# Tuning a helical minibinder against LprI

The target is a lysozyme inhibitor LprI N-terminal domain-containing protein: MKKIMAFILLSYSAAPFALQIDRNNLYSPAYTKCLDNAKGEHPSVMSCIEDEKILLRKMSLERLHDDIHDDEQTKLALKIKNMDSMWALFVREKCTVILELGGQRGEMLKGDCEVREEIERLRYIREIFIESEI

The starting design is a 64-residue minibinder: MTTKEIIEAAQKVLDNPKSKEQLEKAYDALEEVYESLPDDDENAKTIVIVMLDIDIEVLYIDDN

The site on the target runs along a helical stretch from Ile54 to His65, through a loop at Ile68 to Asp70, and into a second helical stretch that includes Thr74, Leu78 and Lys81. The binder meets it mainly with helix 3, while its Tyr27 and Tyr34 reach in from helix 2.

All structures and binding effects here are computed rather than measured, so they may be mistaken. Each round makes substitutions in the best design so far and is compared with it.

## Round 1: leucine 59 to phenylalanine

The binder's Leu59 rests against the target's Arg57, Lys58 and Leu61. An aromatic replacement is expected to hurt badly, and no reliable complex emerges. The ring may be too large or rigid for this spot.

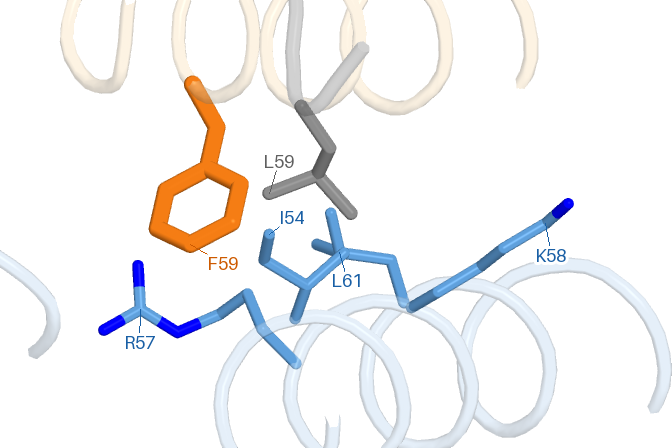
Leucine 59 to phenylalanine near Arg57, Lys58 and Leu61, with the old side chain gray, the new one orange and target residues blue. Each close-up shows one of several predicted models, with close polar atoms joined by dashes; the description keeps to bonds found in a majority of the models.

## Round 2: isoleucine 56 to histidine

Ile56 makes a hydrophobic contact with the target's Leu61. With histidine there, the design underperforms by a wide margin in silico and cannot be placed with confidence. A polar ring is probably a poor partner for leucine.

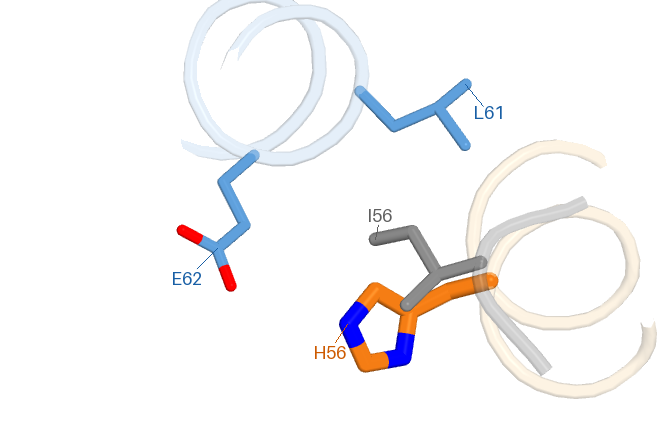
Isoleucine 56 to histidine, with the target's Leu61 and Glu62.

## Round 3: isoleucine 49 to lysine

Ile49 lies against the target's His65. Lysine in its place is expected to help a great deal, and it is carried forward.

Lys49 keeps the His65 contact, reaches the target's Ile68 and hydrogen bonds to that residue's backbone. The binder's Ile56 also picks up the target's Glu62. Lysine likely fits because its long carbon chain packs while its amino group finds a backbone oxygen in the loop.

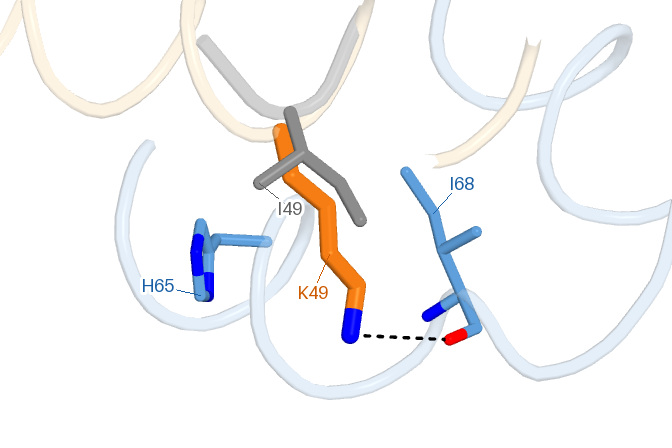
Isoleucine 49 to lysine, with the target's His65 and Ile68.

## Round 4: leucine 59 to phenylalanine

This substitution returns, now alongside Lys49, with Leu59 still touching the target's Arg57, Lys58 and Leu61. It again underperforms heavily in silico, with no dependable binding pose. The gain at position 49 apparently cannot offset the ring.

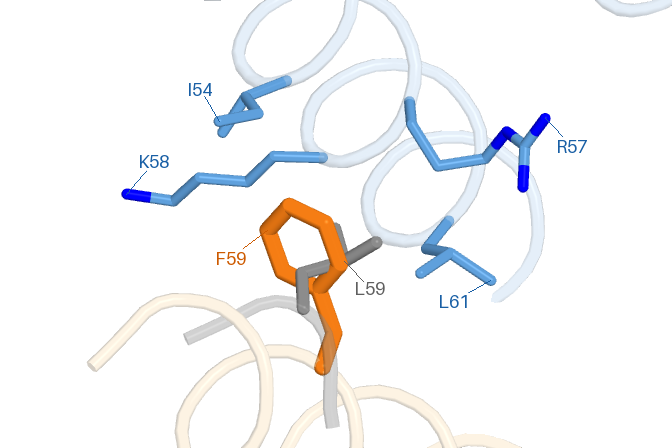
Leucine 59 to phenylalanine, with the target's Ile54, Arg57, Lys58 and Leu61.

## Round 5: tyrosine 34 to glutamate, lysine 49 to serine

Tyr34 covers the target's Leu78, and Lys49 engages its His65 and Ile68. Replacing both is expected to hurt severely, and the pose becomes uncertain. Glutamate brings charge to a hydrophobic contact and serine is probably too short to reach the loop, so either could be responsible.

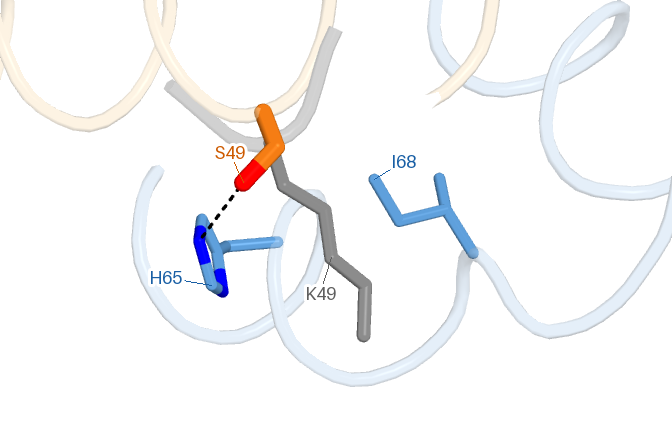
Lysine 49 to serine, with the target's His65 and Ile68.

## Round 6: leucine 52 to aspartate, leucine 59 to glutamine

Leu52 sits against the target's Leu64 and His65, and Leu59 against its Arg57, Lys58 and Leu61. In silico, the double substitution underperforms by a long way.

The binder adopts a different pose. Asp52 forms a salt bridge with the target's Arg57 but lies near the like-charged Glu118, while Gln59 hydrogen bonds to the target's Ser85 and the backbone of Met86. Losing both leucines may remove what held the original placement.

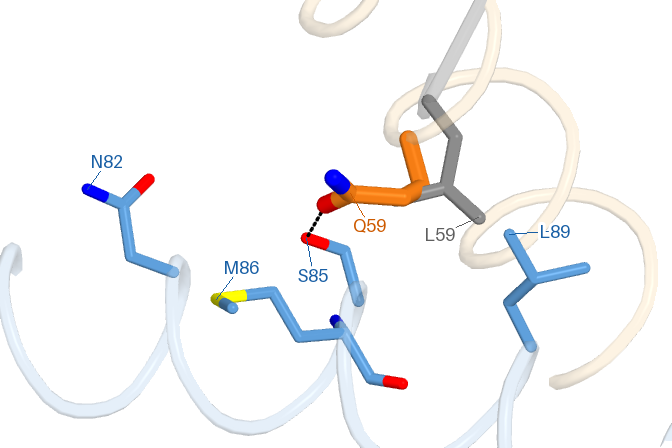
Leucine 59 to glutamine near the target's Ser85, Met86 and Leu89, with the old binder laid onto the new pose.

## Round 7: alanine 44 to valine, leucine 52 to alanine, isoleucine 56 to asparagine

Ala44 grazes the target's Thr74, Leu52 contacts its Leu64 and His65, and Ile56 its Leu61 and Glu62. Together these substitutions are expected to hurt greatly, and no convincing complex forms. Lost hydrophobic surface at 52 and 56 is a plausible cause, though neither change is isolated.

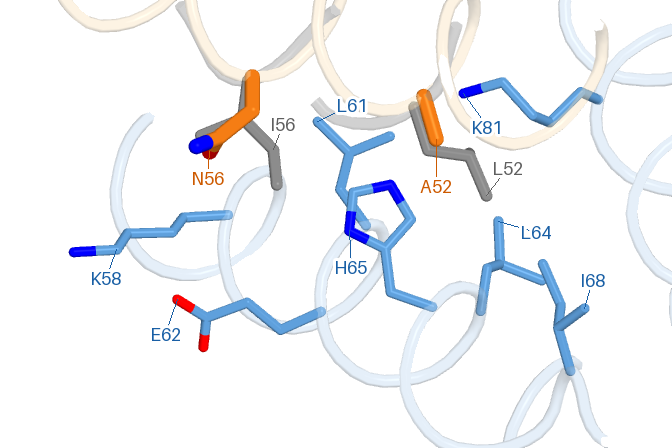
Leucine 52 to alanine and isoleucine 56 to asparagine, near the target's Leu61, Glu62, Leu64 and His65.

## Round 8: aspartate 39 to methionine, valine 48 to phenylalanine

Asp39, in a binder loop, only brushes the target's Lys75, while Val48 rests on its Thr74. The variant with both larger side chains underperforms sharply in silico.

Met39 now lies against Lys75, and Phe48 touches the target's Ile68, Ala77, Leu78 and Lys81. These broader contacts do not explain the loss, though the ring might crowd the interface.

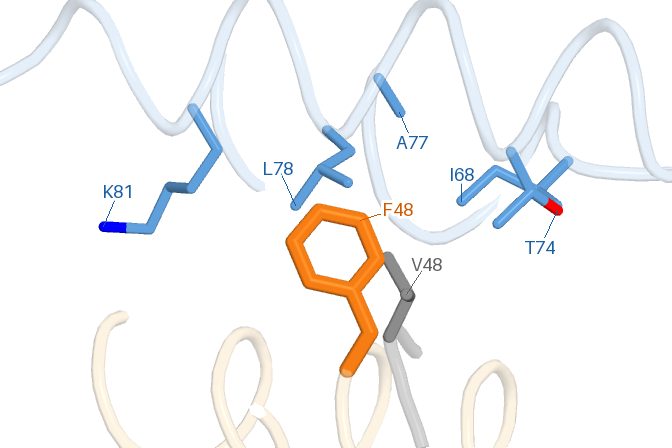
Valine 48 to phenylalanine, among the target's Ile68, Thr74, Ala77, Leu78 and Lys81.

## Round 9: tyrosine 34 to phenylalanine, alanine 44 to valine, aspartate 55 to tryptophan

Tyr34 meets the target's Leu78 and Ala44 skims its Thr74. Asp55 touches the target's Leu61 and forms a salt bridge with Lys81. This trio is expected to hurt badly, leaving no trustworthy pose. Tryptophan is a natural suspect because it adds bulk and removes the charge pair, but the other changes may contribute.

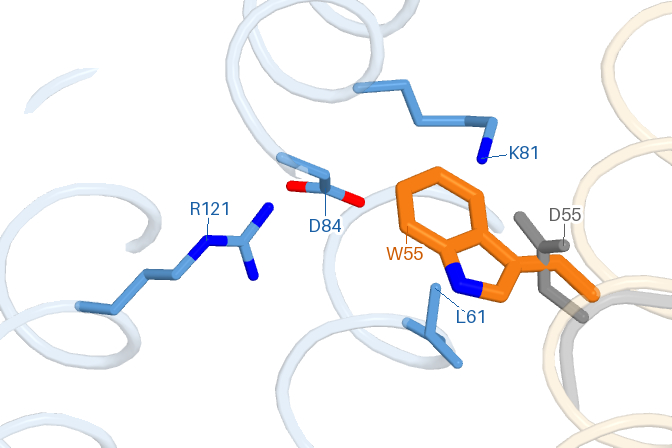
Aspartate 55 to tryptophan near the target's Leu61 and Lys81, with the variant laid onto the earlier design's pose.

## Round 10: aspartate 53 to proline

Asp53 hydrogen bonds to the target's His65. The proline variant underperforms drastically in silico, and its placement is unresolved. Proline cannot make that side-chain bond and lacks the backbone NH a helix relies on, so it probably distorts helix 3 too.

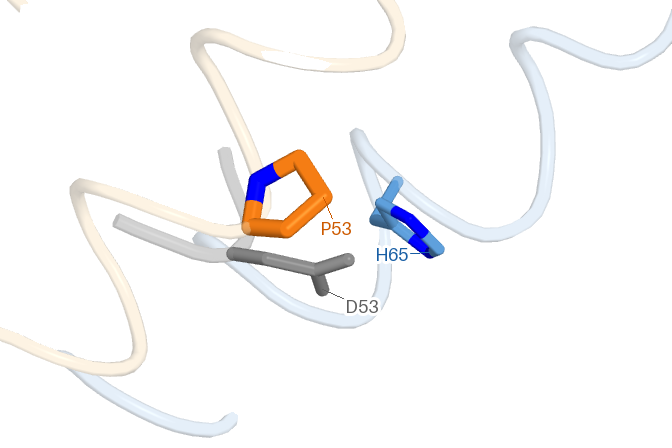
Aspartate 53 to proline, with the target's His65.

## Round 11: tyrosine 60 to phenylalanine

Tyr60 leans on the target's Ile54 and Lys58. Removing its hydroxyl is expected to make little difference, and tyrosine stays. Phe60 touches the same residues, suggesting that the ring does the work.

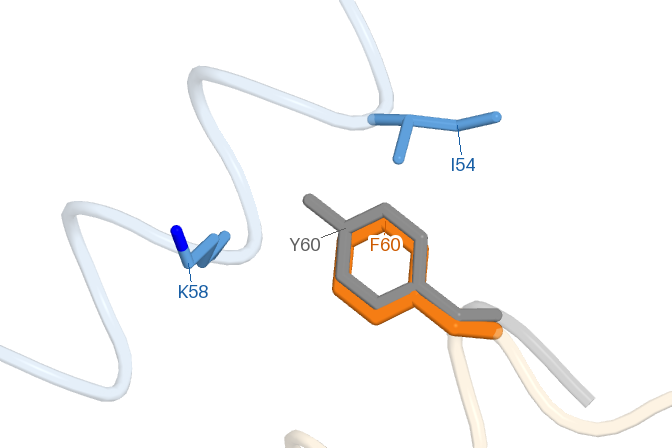
Tyrosine 60 to phenylalanine, with the target's Ile54 and Lys58.

## Round 12: lysine 45 to methionine, aspartate 53 to glutamate

Lys45 contacts the target's Ile68, and Asp53 has its hydrogen bond to the target's His65. The pair of substitutions outperforms the best design so far in silico, and both are kept.

Met45 touches Ile68 and also the target's His69. Glu53 retains the hydrogen bond and now packs against His65 as well. Methionine's nonpolar chain and glutamate's extra reach could each improve the fit, but their shares cannot be separated.

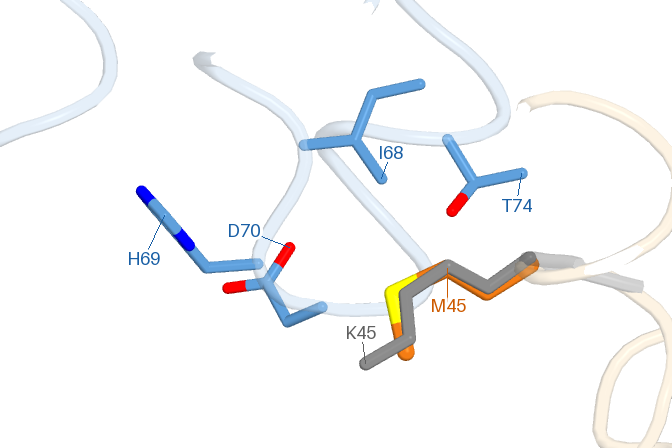
Lysine 45 to methionine, with the target's Ile68, His69, Asp70 and Thr74.

## Round 13: lysine 25 to glutamine, alanine 44 to leucine

Lys25 has no lasting contact with the target, and Ala44 only just reaches its Thr74. The variant performs about equally in silico and is not kept. Gln25 stays clear and Leu44 still only grazes Thr74, which probably explains the indifference.

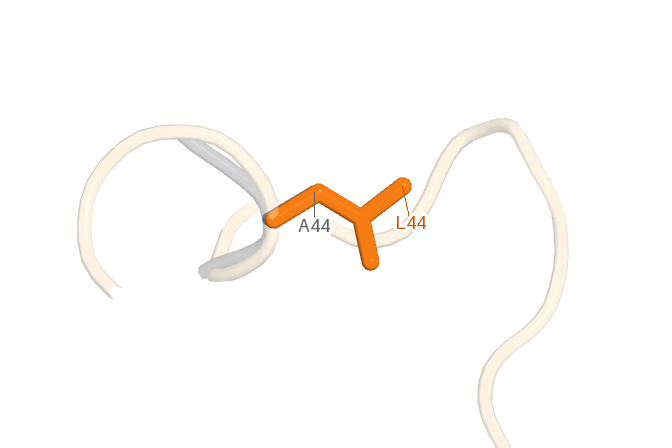
Alanine 44 to leucine, with no target residue close enough to draw.

## Round 14: valine 13 to isoleucine

Val13 sits in the binder's helix 1, without steady target contact. Isoleucine is expected to neither help nor hurt, so valine remains. The new side chain also stays off the interface, likely leaving the fit untouched.

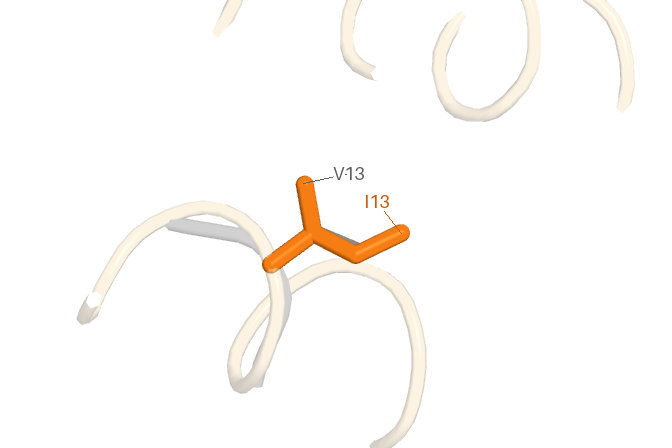
Valine 13 to isoleucine, with no target residue near enough to show.

## Round 15: isoleucine 56 to glutamine, leucine 59 to glutamate

Both original residues touch the target's Leu61, with Ile56 also meeting its Glu62 and Leu59 its Arg57 and Lys58. Making both polar is expected to hurt substantially, and no reliable pose is found. Glutamate might seem suited to those basic neighbors, but hydrophobic cover for Leu61 appears to matter more.

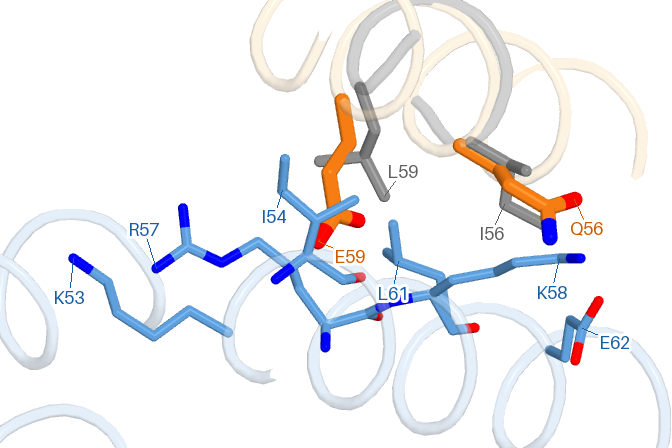
Isoleucine 56 to glutamine and leucine 59 to glutamate near the target's Arg57, Lys58, Leu61 and Glu62, with the variant laid onto the earlier design's pose.

## Round 16: glutamate 21 to lysine, tyrosine 27 to asparagine, valine 33 to alanine

Of these helix 2 residues, only Tyr27 steadily engages the target, lying along its Lys81 and hydrogen bonding to it. The combination outperforms in silico, and all three substitutions go forward.

Asn27 hardly reaches Lys81, and Lys21 and Ala33 make no steady contact. The binder's Met51 now packs against Lys81, while Asp55 stops packing there but keeps its salt bridge. Met45 gains the target's Asp70. The smaller residue at 27 may let helix 3 settle differently, though no single substitution can be credited.

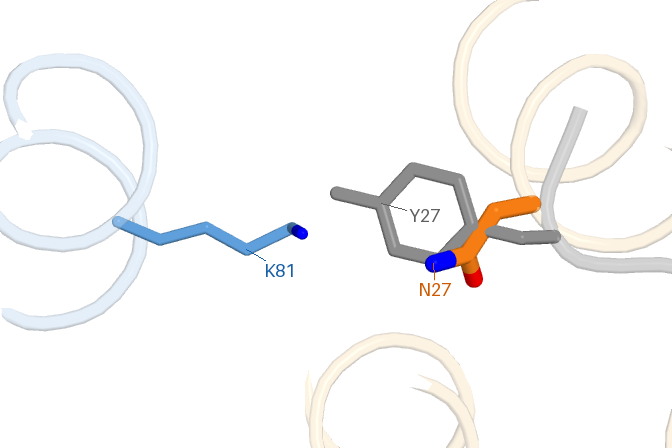
Tyrosine 27 to asparagine, with the target's Lys81.

## Round 17: aspartate 55 to valine, isoleucine 56 to methionine, tyrosine 60 to methionine

On the target, Asp55 pairs with Lys81 and touches Leu61, Ile56 meets Leu61 and Glu62, and Tyr60 covers Ile54 and Lys58. Changing all three is expected to hurt considerably.

Val55 keeps Leu61 but loses the salt bridge, and Met60 has no steady contact. Met56 adds the target's His65, which seemingly cannot make up for those losses.

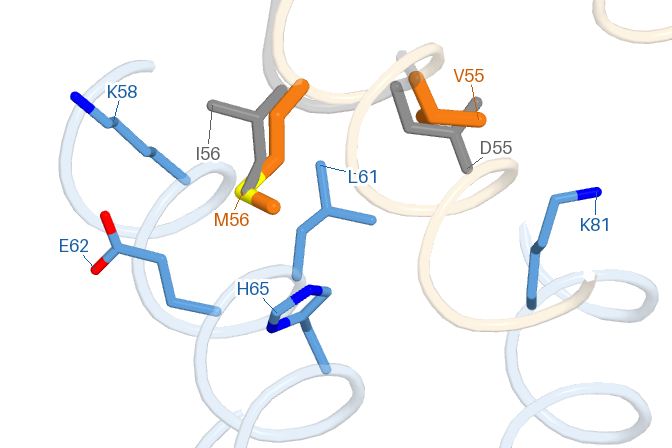
Aspartate 55 to valine and isoleucine 56 to methionine, near the target's Leu61, Glu62, His65 and Lys81.

## Round 18: lysine 49 to isoleucine

This restores the starting residue where Lys49 touches the target's His65 and Ile68 and bonds to the Ile68 backbone. The reversion underperforms by a large margin in silico.

Ile49 reaches only His65, and the binder's Val48 loses the target's Leu78. With round 3, this isolates the value of lysine, probably as an anchor to the loop.

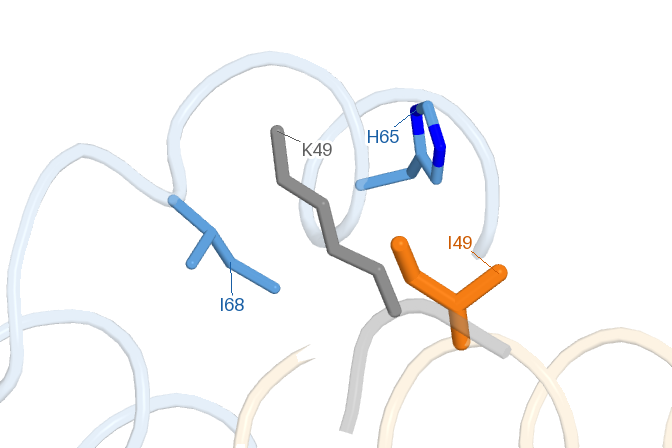
Lysine 49 to isoleucine, with the target's His65 and Ile68.

## Round 19: tyrosine 34 to phenylalanine, glutamate 53 to glutamine, aspartate 55 to leucine

On the target, Tyr34 contacts Leu78, Glu53 bonds to His65, and Asp55 touches Leu61 and pairs with Lys81. The set is expected to hurt greatly.

Phe34 keeps Leu78 and adds Lys81, and Gln53 preserves the His65 contacts. Leu55 still touches Leu61 but cannot form the salt bridge. The binder's Glu31 pairs with Lys81 instead, and Met45 loses the target's His69. Every variant lacking Asp55 fares far worse, which points to its charge, although it is never changed alone.

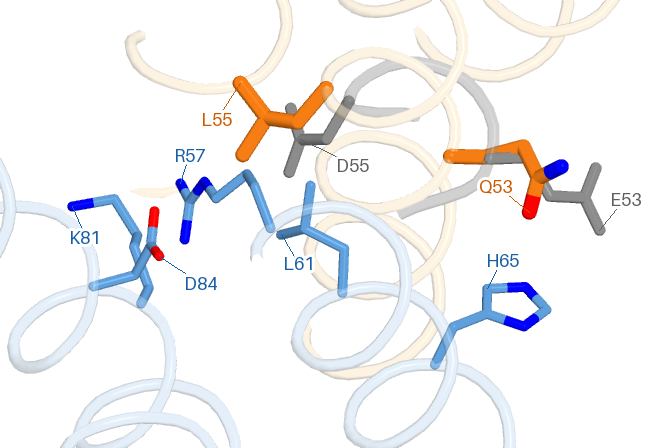
Glutamate 53 to glutamine and aspartate 55 to leucine, near the target's Leu61, His65 and Lys81.

## What this target wants from a binder

The best design overall comes from round 16: MTTKEIIEAAQKVLDNPKSKKQLEKANDALEEAYESLPDDDENAMTIVKVMLEIDIEVLYIDDN

It carries Lys21, Asn27, Ala33, Met45, Lys49 and Glu53. It far outperforms the starting design in silico, with a confidently predicted interface.

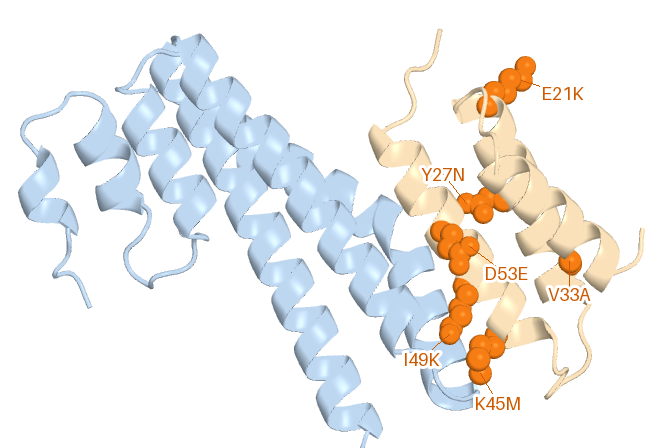
The final complex, with the target pale blue, the binder pale orange and side chains that differ from the start as orange spheres.

The predictions favor an intact helix 3 with aliphatic side chains along its contact face. The binder's Ile56 and Leu59 cover the target's Leu61, Leu52 meets Leu64 and His65, and Val48 meets Thr74 and Leu78. Aromatic rings suit the edges, with Tyr34 on the target's Leu78 and either tyrosine or phenylalanine at 60 against its Ile54 and Lys58.

Among polar contacts, the clearest preference is lysine at binder position 49, reaching the backbone of the target's Ile68. The predictions also favor a hydrogen-bonding side chain at 53 for the target's His65 and, less directly, aspartate at 55 for its Lys81. Methionine at 45, along the target's loop, arrived with Glu53 as a predicted gain.

They disfavor phenylalanine at 59, histidine at 56 and proline at 53. Combinations that strip hydrophobic character from 52, 56 or 59, enlarge 48 or remove the charge at 55 also fare poorly, even when new contacts appear.